# Designing a minibinder for the TMED6 GOLD domain

An exposed β-strand poses a double chemical problem: its backbone needs precisely aligned hydrogen-bond partners, while the side chains around it need a complementary surface. Here the strand belonged to the GOLD domain of human transmembrane emp24 domain-containing protein 6 (TMED6), and it lay among both aromatic and polar residues. All structures and binding outcomes were computed, not measured.

Target sequence: TECFWQFAHQTGYFYFSYEVQRTVGMSHDRHVAATAHNPQGFLIDTSQGVRGQINFSTQETGFYQLCLSNQHNHFGSVQVYLNFGV

Starting binder, 75 residues: QRPSRIQLKVIIPAGSDDPGSTVIDALNEKGEWVRATKRELLERMQRELEEEADLYPPEALAASRAQLRALIAAQ

Co-folded model of the target and the binder:
Amino acid sequence: TECFWQFAHQTGYFYFSYEVQRTVGMSHDRHVAATAHNPQGFLIDTSQGVRGQINFSTQETGFYQLCLSNQHNHFGSVQVYLNFGV
Amino acid sequence: QRPSRIQLKVIIPAGSDDPGSTVIDALNEKGEWVRATKRELLERMQRELEEEADLYPPEALAASRAQLRALIAAQ
């Protein structure tokens, strides 16, 4: 699991998108799991698949956590394009 | 808040692999993909926070600075 952080103001809007571009190694499985948590650590949303988005209005000022996981895949890595911000 | 956008290409390892094998490239202002670390991404965010520091209530700014410092130290 790899996590990234983005600062956002309350009363704003947060955009996060991901897309698996390719597999590396012996697997063709391009499925990933994504989560977003607010500055207090509460889960905001999840997404799973080859591509997806987690978008939400920010209710608090602080650092939001975005995580991506390839833990279900035992045979290869994935290259993922991420685009996130405010 | 000033718009901020981060674009990354990340190689996320297989579930059986060492987490330290993650590779990150970030898109720079010239449109080039450049190898980056999580620490460098957080330091960029620190600079962006300080550029807009006068827009925050003092207590929120102090909390954000402390949280960011802790995140950078953990990398």

The binder's first strand paired with the target backbone from Val78 to Val86, and the following loop reached target Asn70 and Asn73. Its helices covered target Phe4, Trp5, Gln6, Phe7 and Phe63. Each candidate was made from, and compared with, the best design so far, called the working design.

## Ile6Thr

Once Ile6Thr was introduced, the binder was predicted to bind more tightly, and this became the working design. Like isoleucine, threonine is β-branched and suits a strand, and it kept the backbone pairing and packing with target Phe84. Binder Ser4 gained a hydrogen bond to target Gln6, although some helix packing was lost. A smaller, more polar residue may have suited this neighbourhood.

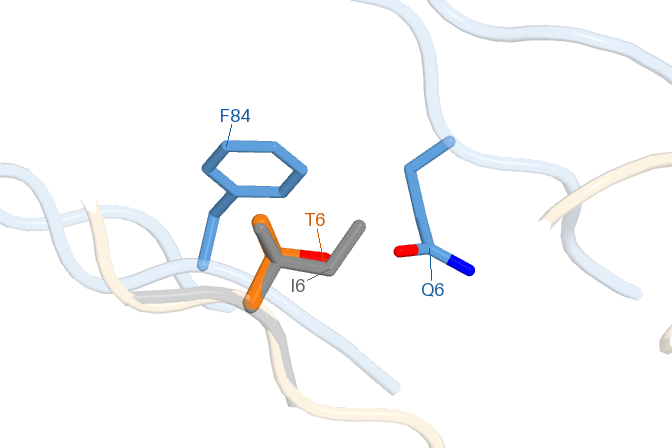
Ile6Thr beside target Gln6 and Phe84, with the old side chain gray, the new one orange and target residues blue. Only one of the repeated predictions is pictured each time, with dashes for its possible hydrogen bonds; the text goes by what most predictions agree on, which may be fewer bonds.

## Thr6Trp/Leu41Met

Carrying Thr6Trp/Leu41Met, the binder was impaired in predicted binding. Tryptophan still lay against target Phe84, and methionine in the first helix against target Phe4, but binder Gln1 lost its hydrogen bonds to the target backbone. The bulky ring may have disturbed the binder's N-terminus, though neither mutation was tested alone.

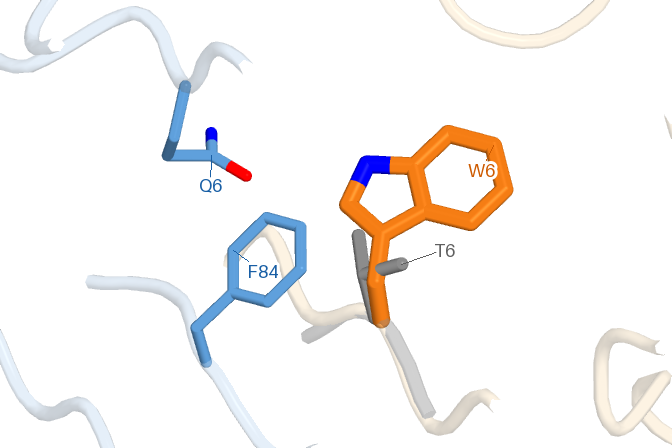
Thr6Trp with target Gln6 and Phe84.

## Ala14Asp

For the Ala14Asp candidate, the modelled interface bound about as well as before. This loop alanine had touched target Gly76; aspartate also reached target Asn73 and His74 and hydrogen-bonded to the Gly76 backbone. Binder Pro13, however, lost its backbone bond to target Asn70, so gains and losses may have cancelled. Alanine stayed.

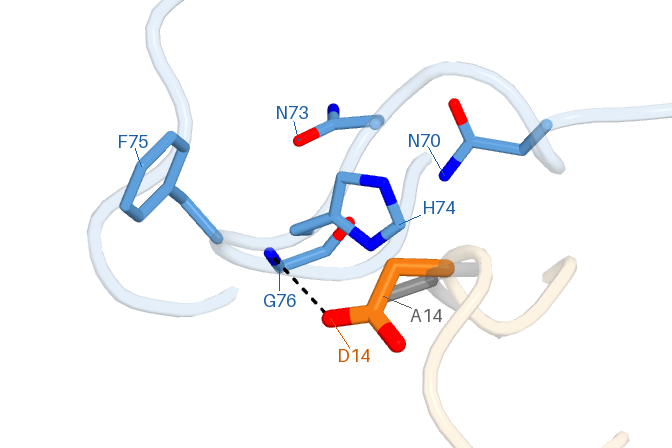
Ala14Asp with target Asn70 and Asn73 through Gly76.

## Thr6Leu/Leu71Val

Computed binding strength for Thr6Leu/Leu71Val was lower than for the working design. Leucine preserved the strand contacts with target Phe84, and valine in the second helix still met target Trp5. Among other shifts, binder Arg5 exchanged its hydrogen bond to target Asn83 for one to Tyr15. The contacts did not reveal which mutation was responsible.

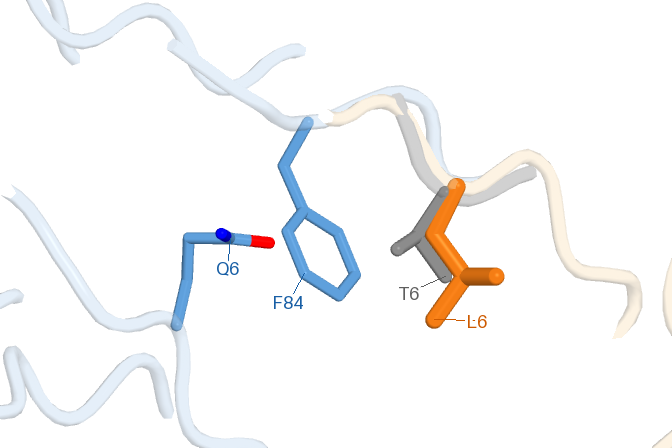
Thr6Leu beside target Gln6 and Phe84.

## Pro3Arg/Ala14Asp

The binder was modified through Pro3Arg/Ala14Asp, and its predicted affinity held steady. Arginine, like proline, only grazed target Val86. Aspartate hydrogen-bonded to the backbone of target Phe75 and Gly76, while binder Gln1 lost its bonds to target Phe7 and His9. Gains at one end of the strand perhaps offset losses at the other, and neither mutation was kept.

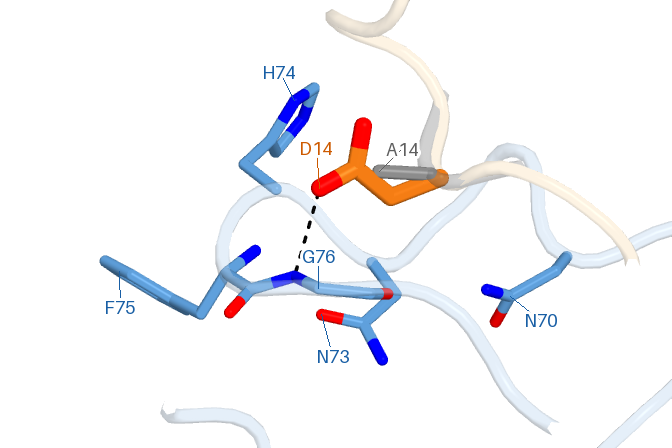
Ala14Asp near target Asn70, Asn73, His74, Phe75 and Gly76.

## Thr6Val/Pro13Thr

Thr6Val/Pro13Thr appeared to impair binding in the model. Valine, nearly threonine's shape, made the same contacts with target Phe84. In the loop, the new threonine bonded to target Ser77, replacing proline's backbone bond to target Asn70, and binder Gly15 lost its pairing with target Asn73. This suggested a rearranged loop, without excluding a cost from valine.

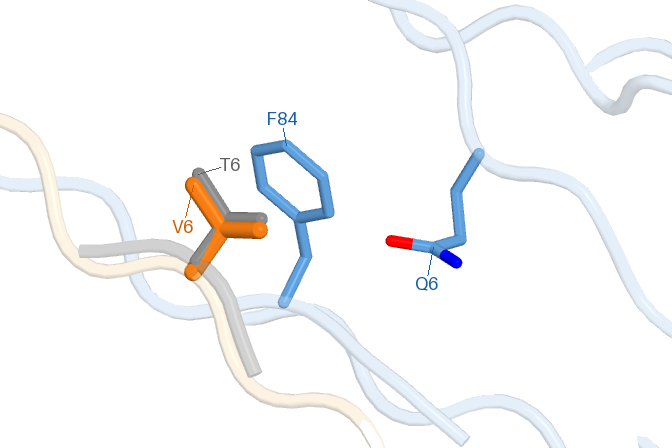
Thr6Val with target Gln6 and Phe84.

## Trp33Thr/Ser64Lys

Once Trp33Thr/Ser64Lys was introduced, predicted binding became far weaker. Binder Trp33, in the third strand, had rested on target Tyr81, and Ser64, in the second helix, on target Phe7 and Phe63. The candidate could not be placed reliably on the target. Lost aromatic packing and a long, charged side chain crowding the phenylalanines were both plausible causes.

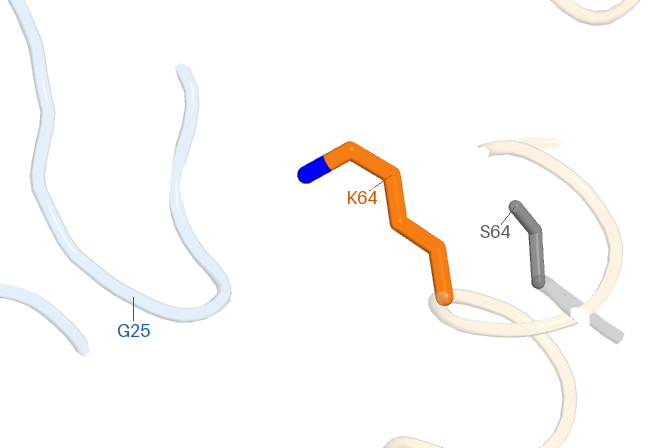
Ser64Lys with target Gly25, the earlier binder superimposed on the new pose.

## Glu52Gln

Carrying Glu52Gln, the binder was essentially unchanged in predicted binding. The glutamate, in the first helix, had only brushed target His9, and glutamine found no consistent partner. The charge at this peripheral position probably mattered little, and glutamate was retained.

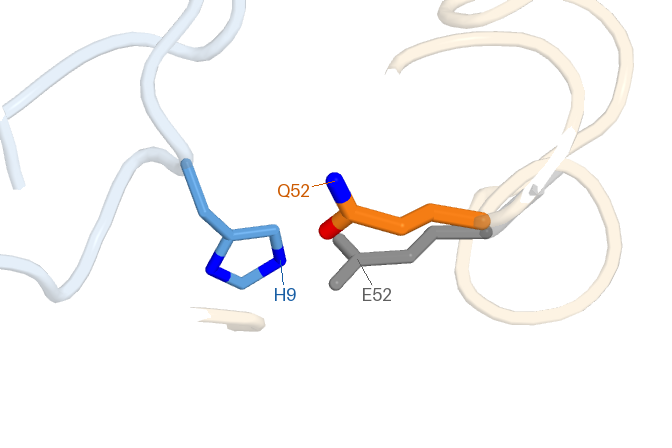
Glu52Gln near target His9.

## Pro13Leu

For the Pro13Leu candidate, the modelled interface bound worse. Leucine merely skimmed target Asn70, Gly76 and Ser77, and proline's backbone bond to Asn70 disappeared. As in the candidate with threonine here, binder Gly15 let go of target Asn73. Proline restricts backbone rotation, so it probably held this loop in a shape suited to the target.

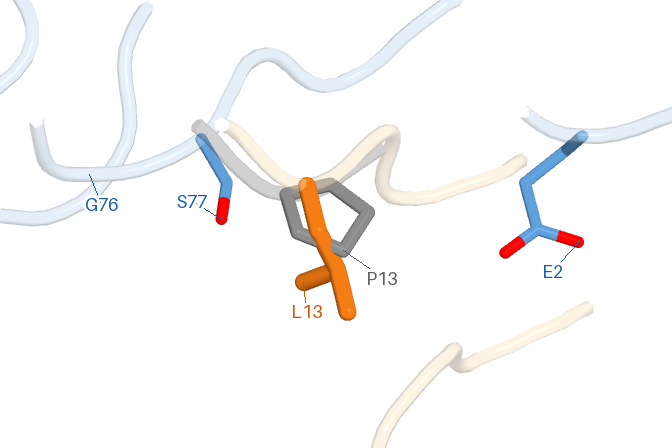
Pro13Leu with target Glu2, Gly76 and Ser77.

## Arg5Asn

Computed binding strength for Arg5Asn seemed level with the working design, which kept arginine. On the first strand, asparagine preserved the hydrogen bond to target Asn83 and added bonds to target Tyr15 and the Phe84 backbone. Polar groups give up bonds to water when they pair, which may explain why the additions brought no net benefit.

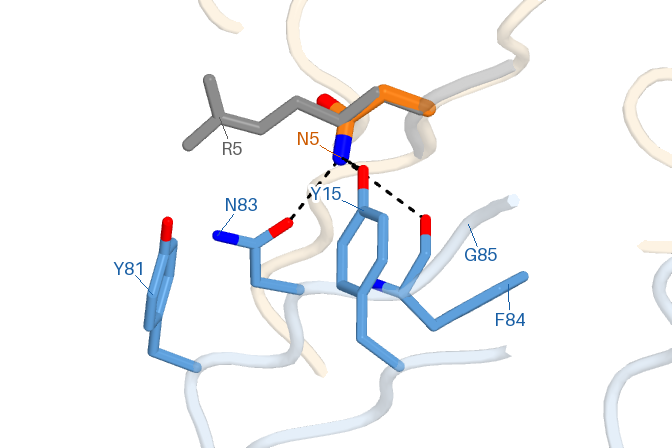
Arg5Asn among target Tyr15, Tyr81, Asn83, Phe84 and Gly85.

## Thr6Trp/Thr22Asn

The binder was modified through Thr6Trp/Thr22Asn, and its predicted affinity fell sharply. Tryptophan stayed on target Phe84 and even hydrogen-bonded to target Gln6. Binder Thr22, in a loop, had packed against and hydrogen-bonded to target Glu2, whereas asparagine made no lasting contact. The drop exceeded that of Thr6Trp/Leu41Met, which suggested, without proving, that the Glu2 contact mattered.

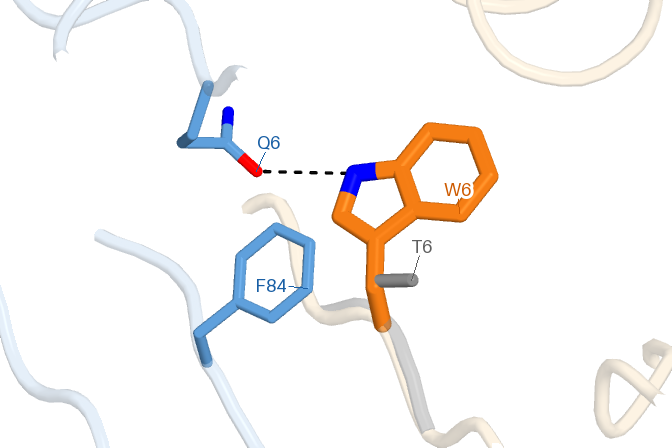
Thr6Trp beside target Gln6 and Phe84.

## Gln67Met

Gln67Met appeared to weaken modelled binding. Both side chains reached from the second helix to target Phe63, and methionine ordinarily suits an aromatic neighbour. Elsewhere, some packing was gained, but binder Gln1 and Ser4 lost hydrogen bonds to target Phe7 and Gln6, respectively. The local contacts did not explain the result.

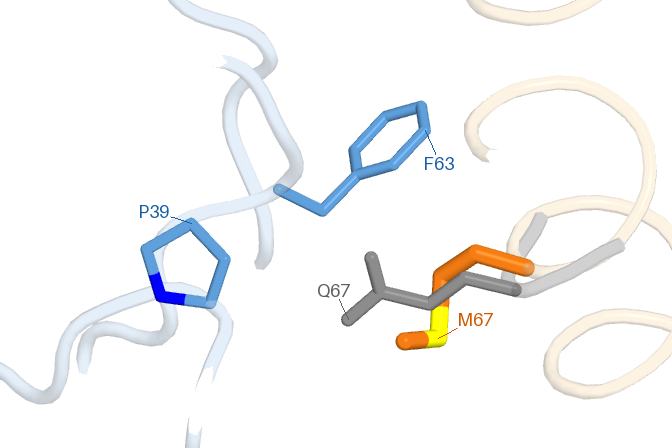
Gln67Met with target Pro39 and Phe63.

## Val10Asn/Gly15Trp

Once Val10Asn/Gly15Trp was introduced, the binder was expected to bind far more weakly, and no dependable arrangement of the complex emerged. Binder Val10 had paired with target Val80 and packed against target Phe4 and Leu82, a hydrophobic setting ill suited to asparagine. Binder Gly15 had bonded to the target Asn73 backbone, possibly using a conformation difficult for tryptophan. Either mutation could have caused the loss.

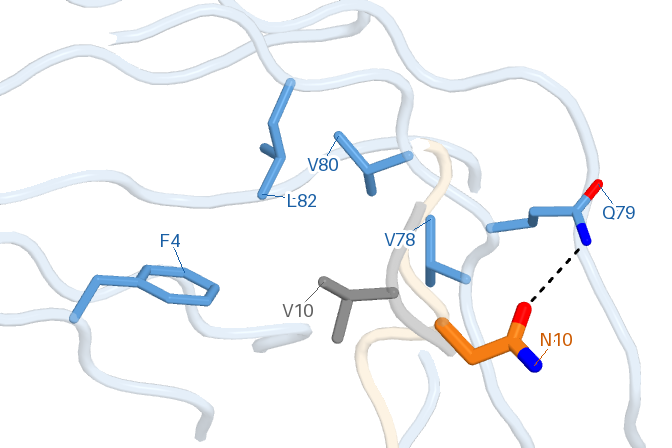
Val10Asn among target Phe4, Val78, Gln79, Val80 and Leu82.

## Leu41Ile/Ala60Val

Carrying Leu41Ile/Ala60Val, the binder was slightly improved in predicted binding and became the working design. Isoleucine in the first helix touched target Phe4 more lightly than leucine had, while binder Lys38 gained contact with that ring. Valine in the second helix kept alanine's contact with target Thr61, perhaps filling the space better. The small gain could not be assigned to either mutation.

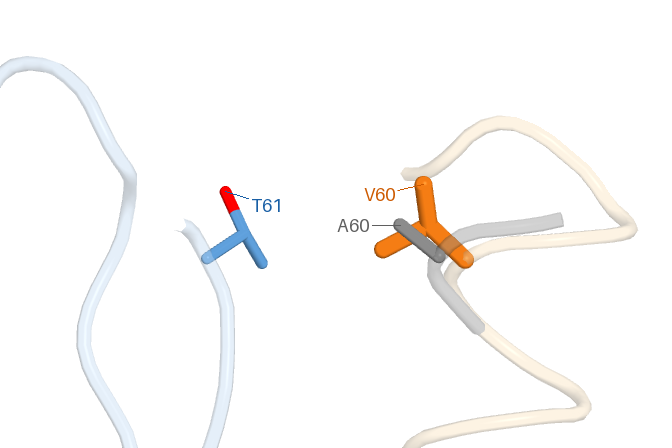
Ala60Val beside target Thr61.

## Gln67Arg

For the Gln67Arg candidate, the modelled interface bound much as before, so glutamine stayed. Arginine maintained the packing against target Phe63, as its long side chain allows. Taken with the methionine result, this suggested that the position accepted long polar residues and gained nothing from greater hydrophobicity.

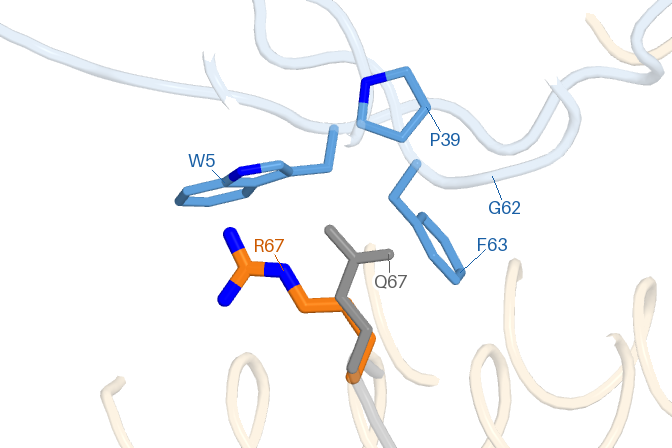
Gln67Arg with target Trp5, Pro39, Gly62 and Phe63.

## Gln1Met

Predicted binding strength for Gln1Met was lower than for the working design. The N-terminal glutamine had hydrogen-bonded to the backbone of target Phe7 and His9. Methionine still lay against target Ala8 and His9 but lost those bonds and the contact with target Val86. Since the side chains are similar in length, the missing amide was the likely cause.

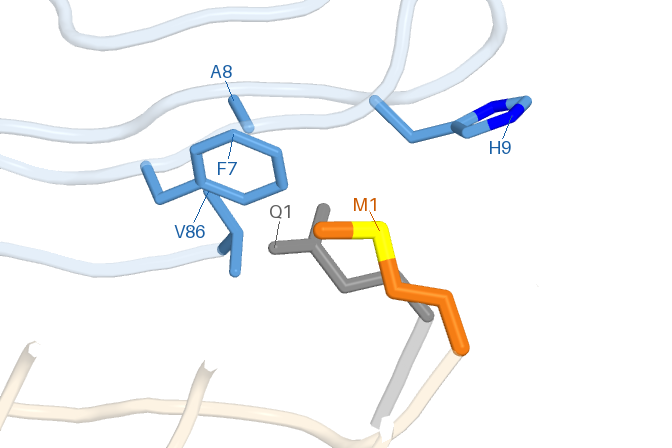
Gln1Met with target Phe7, Ala8, His9 and Val86.

## Met45Gln

The binder was modified through Met45Gln, and its predicted affinity rose, making this the working design. Methionine in the first helix had simply rested against target Gln6. Glutamine kept that packing and hydrogen-bonded to both Gln6 and the target Phe7 backbone. Satisfying these polar groups apparently outweighed losses elsewhere, including the bond from binder Tyr56 to target His9.

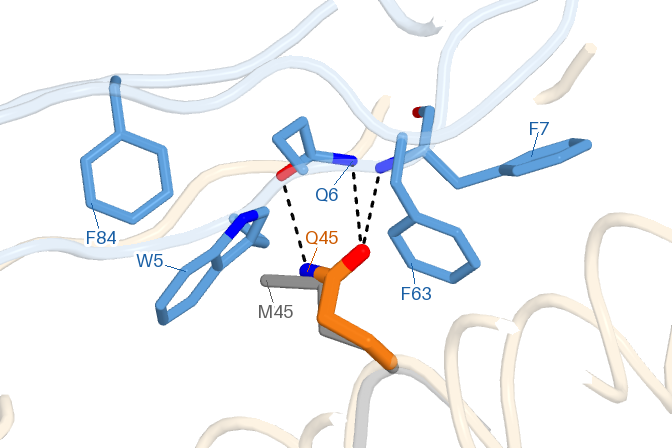
Met45Gln among target Trp5, Gln6, Phe7, Phe63 and Phe84.

## Leu49Arg/Tyr56Thr

Leu49Arg/Tyr56Thr appeared to impair computed binding and was not kept. Arginine in the first helix still touched target Phe7, but brought a charge to a hydrophobic contact. In the following loop, threonine lost tyrosine's contacts with target Phe7, His9 and Thr61. Binder Gln1 also lost its bonds to the target backbone. Poorer coverage of this patch was a plausible cause, although the mutations were not separated.

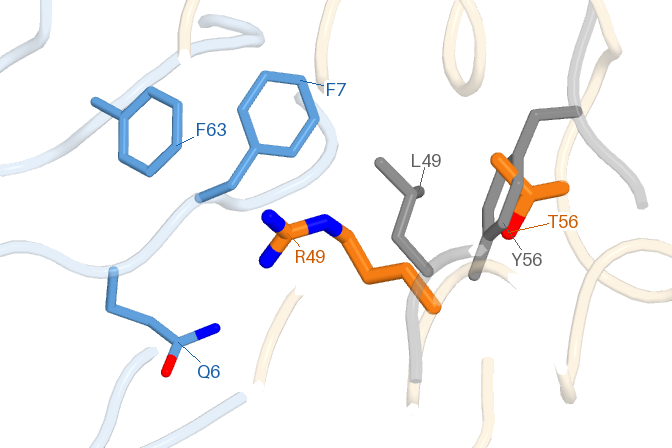
Leu49Arg/Tyr56Thr with target Gln6, Phe7 and Phe63, the earlier binder superimposed on the new pose.

## The resulting design and the target's preferences

The best design carried Ile6Thr/Leu41Ile/Met45Gln/Ala60Val. It was predicted to bind far better than the starting binder, with a confidently modelled interface.

Final sequence: QRPSRTQLKVIIPAGSDDPGSTVIDALNEKGEWVRATKREILERQQRELEEEADLYPPEVLAASRAQLRALIAAQ

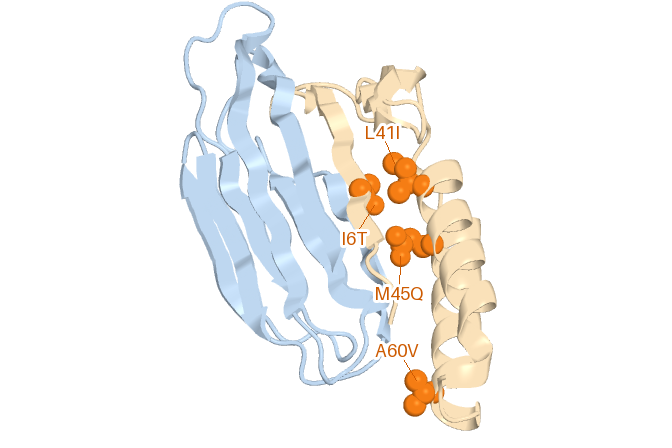
The whole final complex, with the target pale blue, the binder pale orange and side chains that differ from the start as orange spheres.

The predictions favored a binder strand whose positions 4, 6, 8, 10 and 12 paired with target Val86, Phe84, Leu82, Val80 and Val78. Hydrophobic Leu8, Val10 and Ile12 supplied much of its packing, while threonine outperformed isoleucine at position 6. Every candidate that replaced this threonine fared worse, though each carried a second mutation. The adjoining binder loop did best with Pro13, and Gly15 probably helped it fit.

Around the strand, the predictions favored glutamine at binder positions 1 and 45, where an amide could reach the target backbone, and a long polar residue at 67. Binder Thr22 at target Glu2, aromatic Trp33 at target Tyr81, and Leu49, Tyr56 and small Ser64 around target Phe7 also seemed worth preserving, on the weaker evidence of paired mutations.

The changes to avoid were replacing those glutamines with methionine, removing the loop proline and, more tentatively, shrinking aromatic contacts or putting polar or charged groups in place of hydrophobic packing residues. Extra hydrogen bonds from binder positions 5 and 14 brought no predicted gain.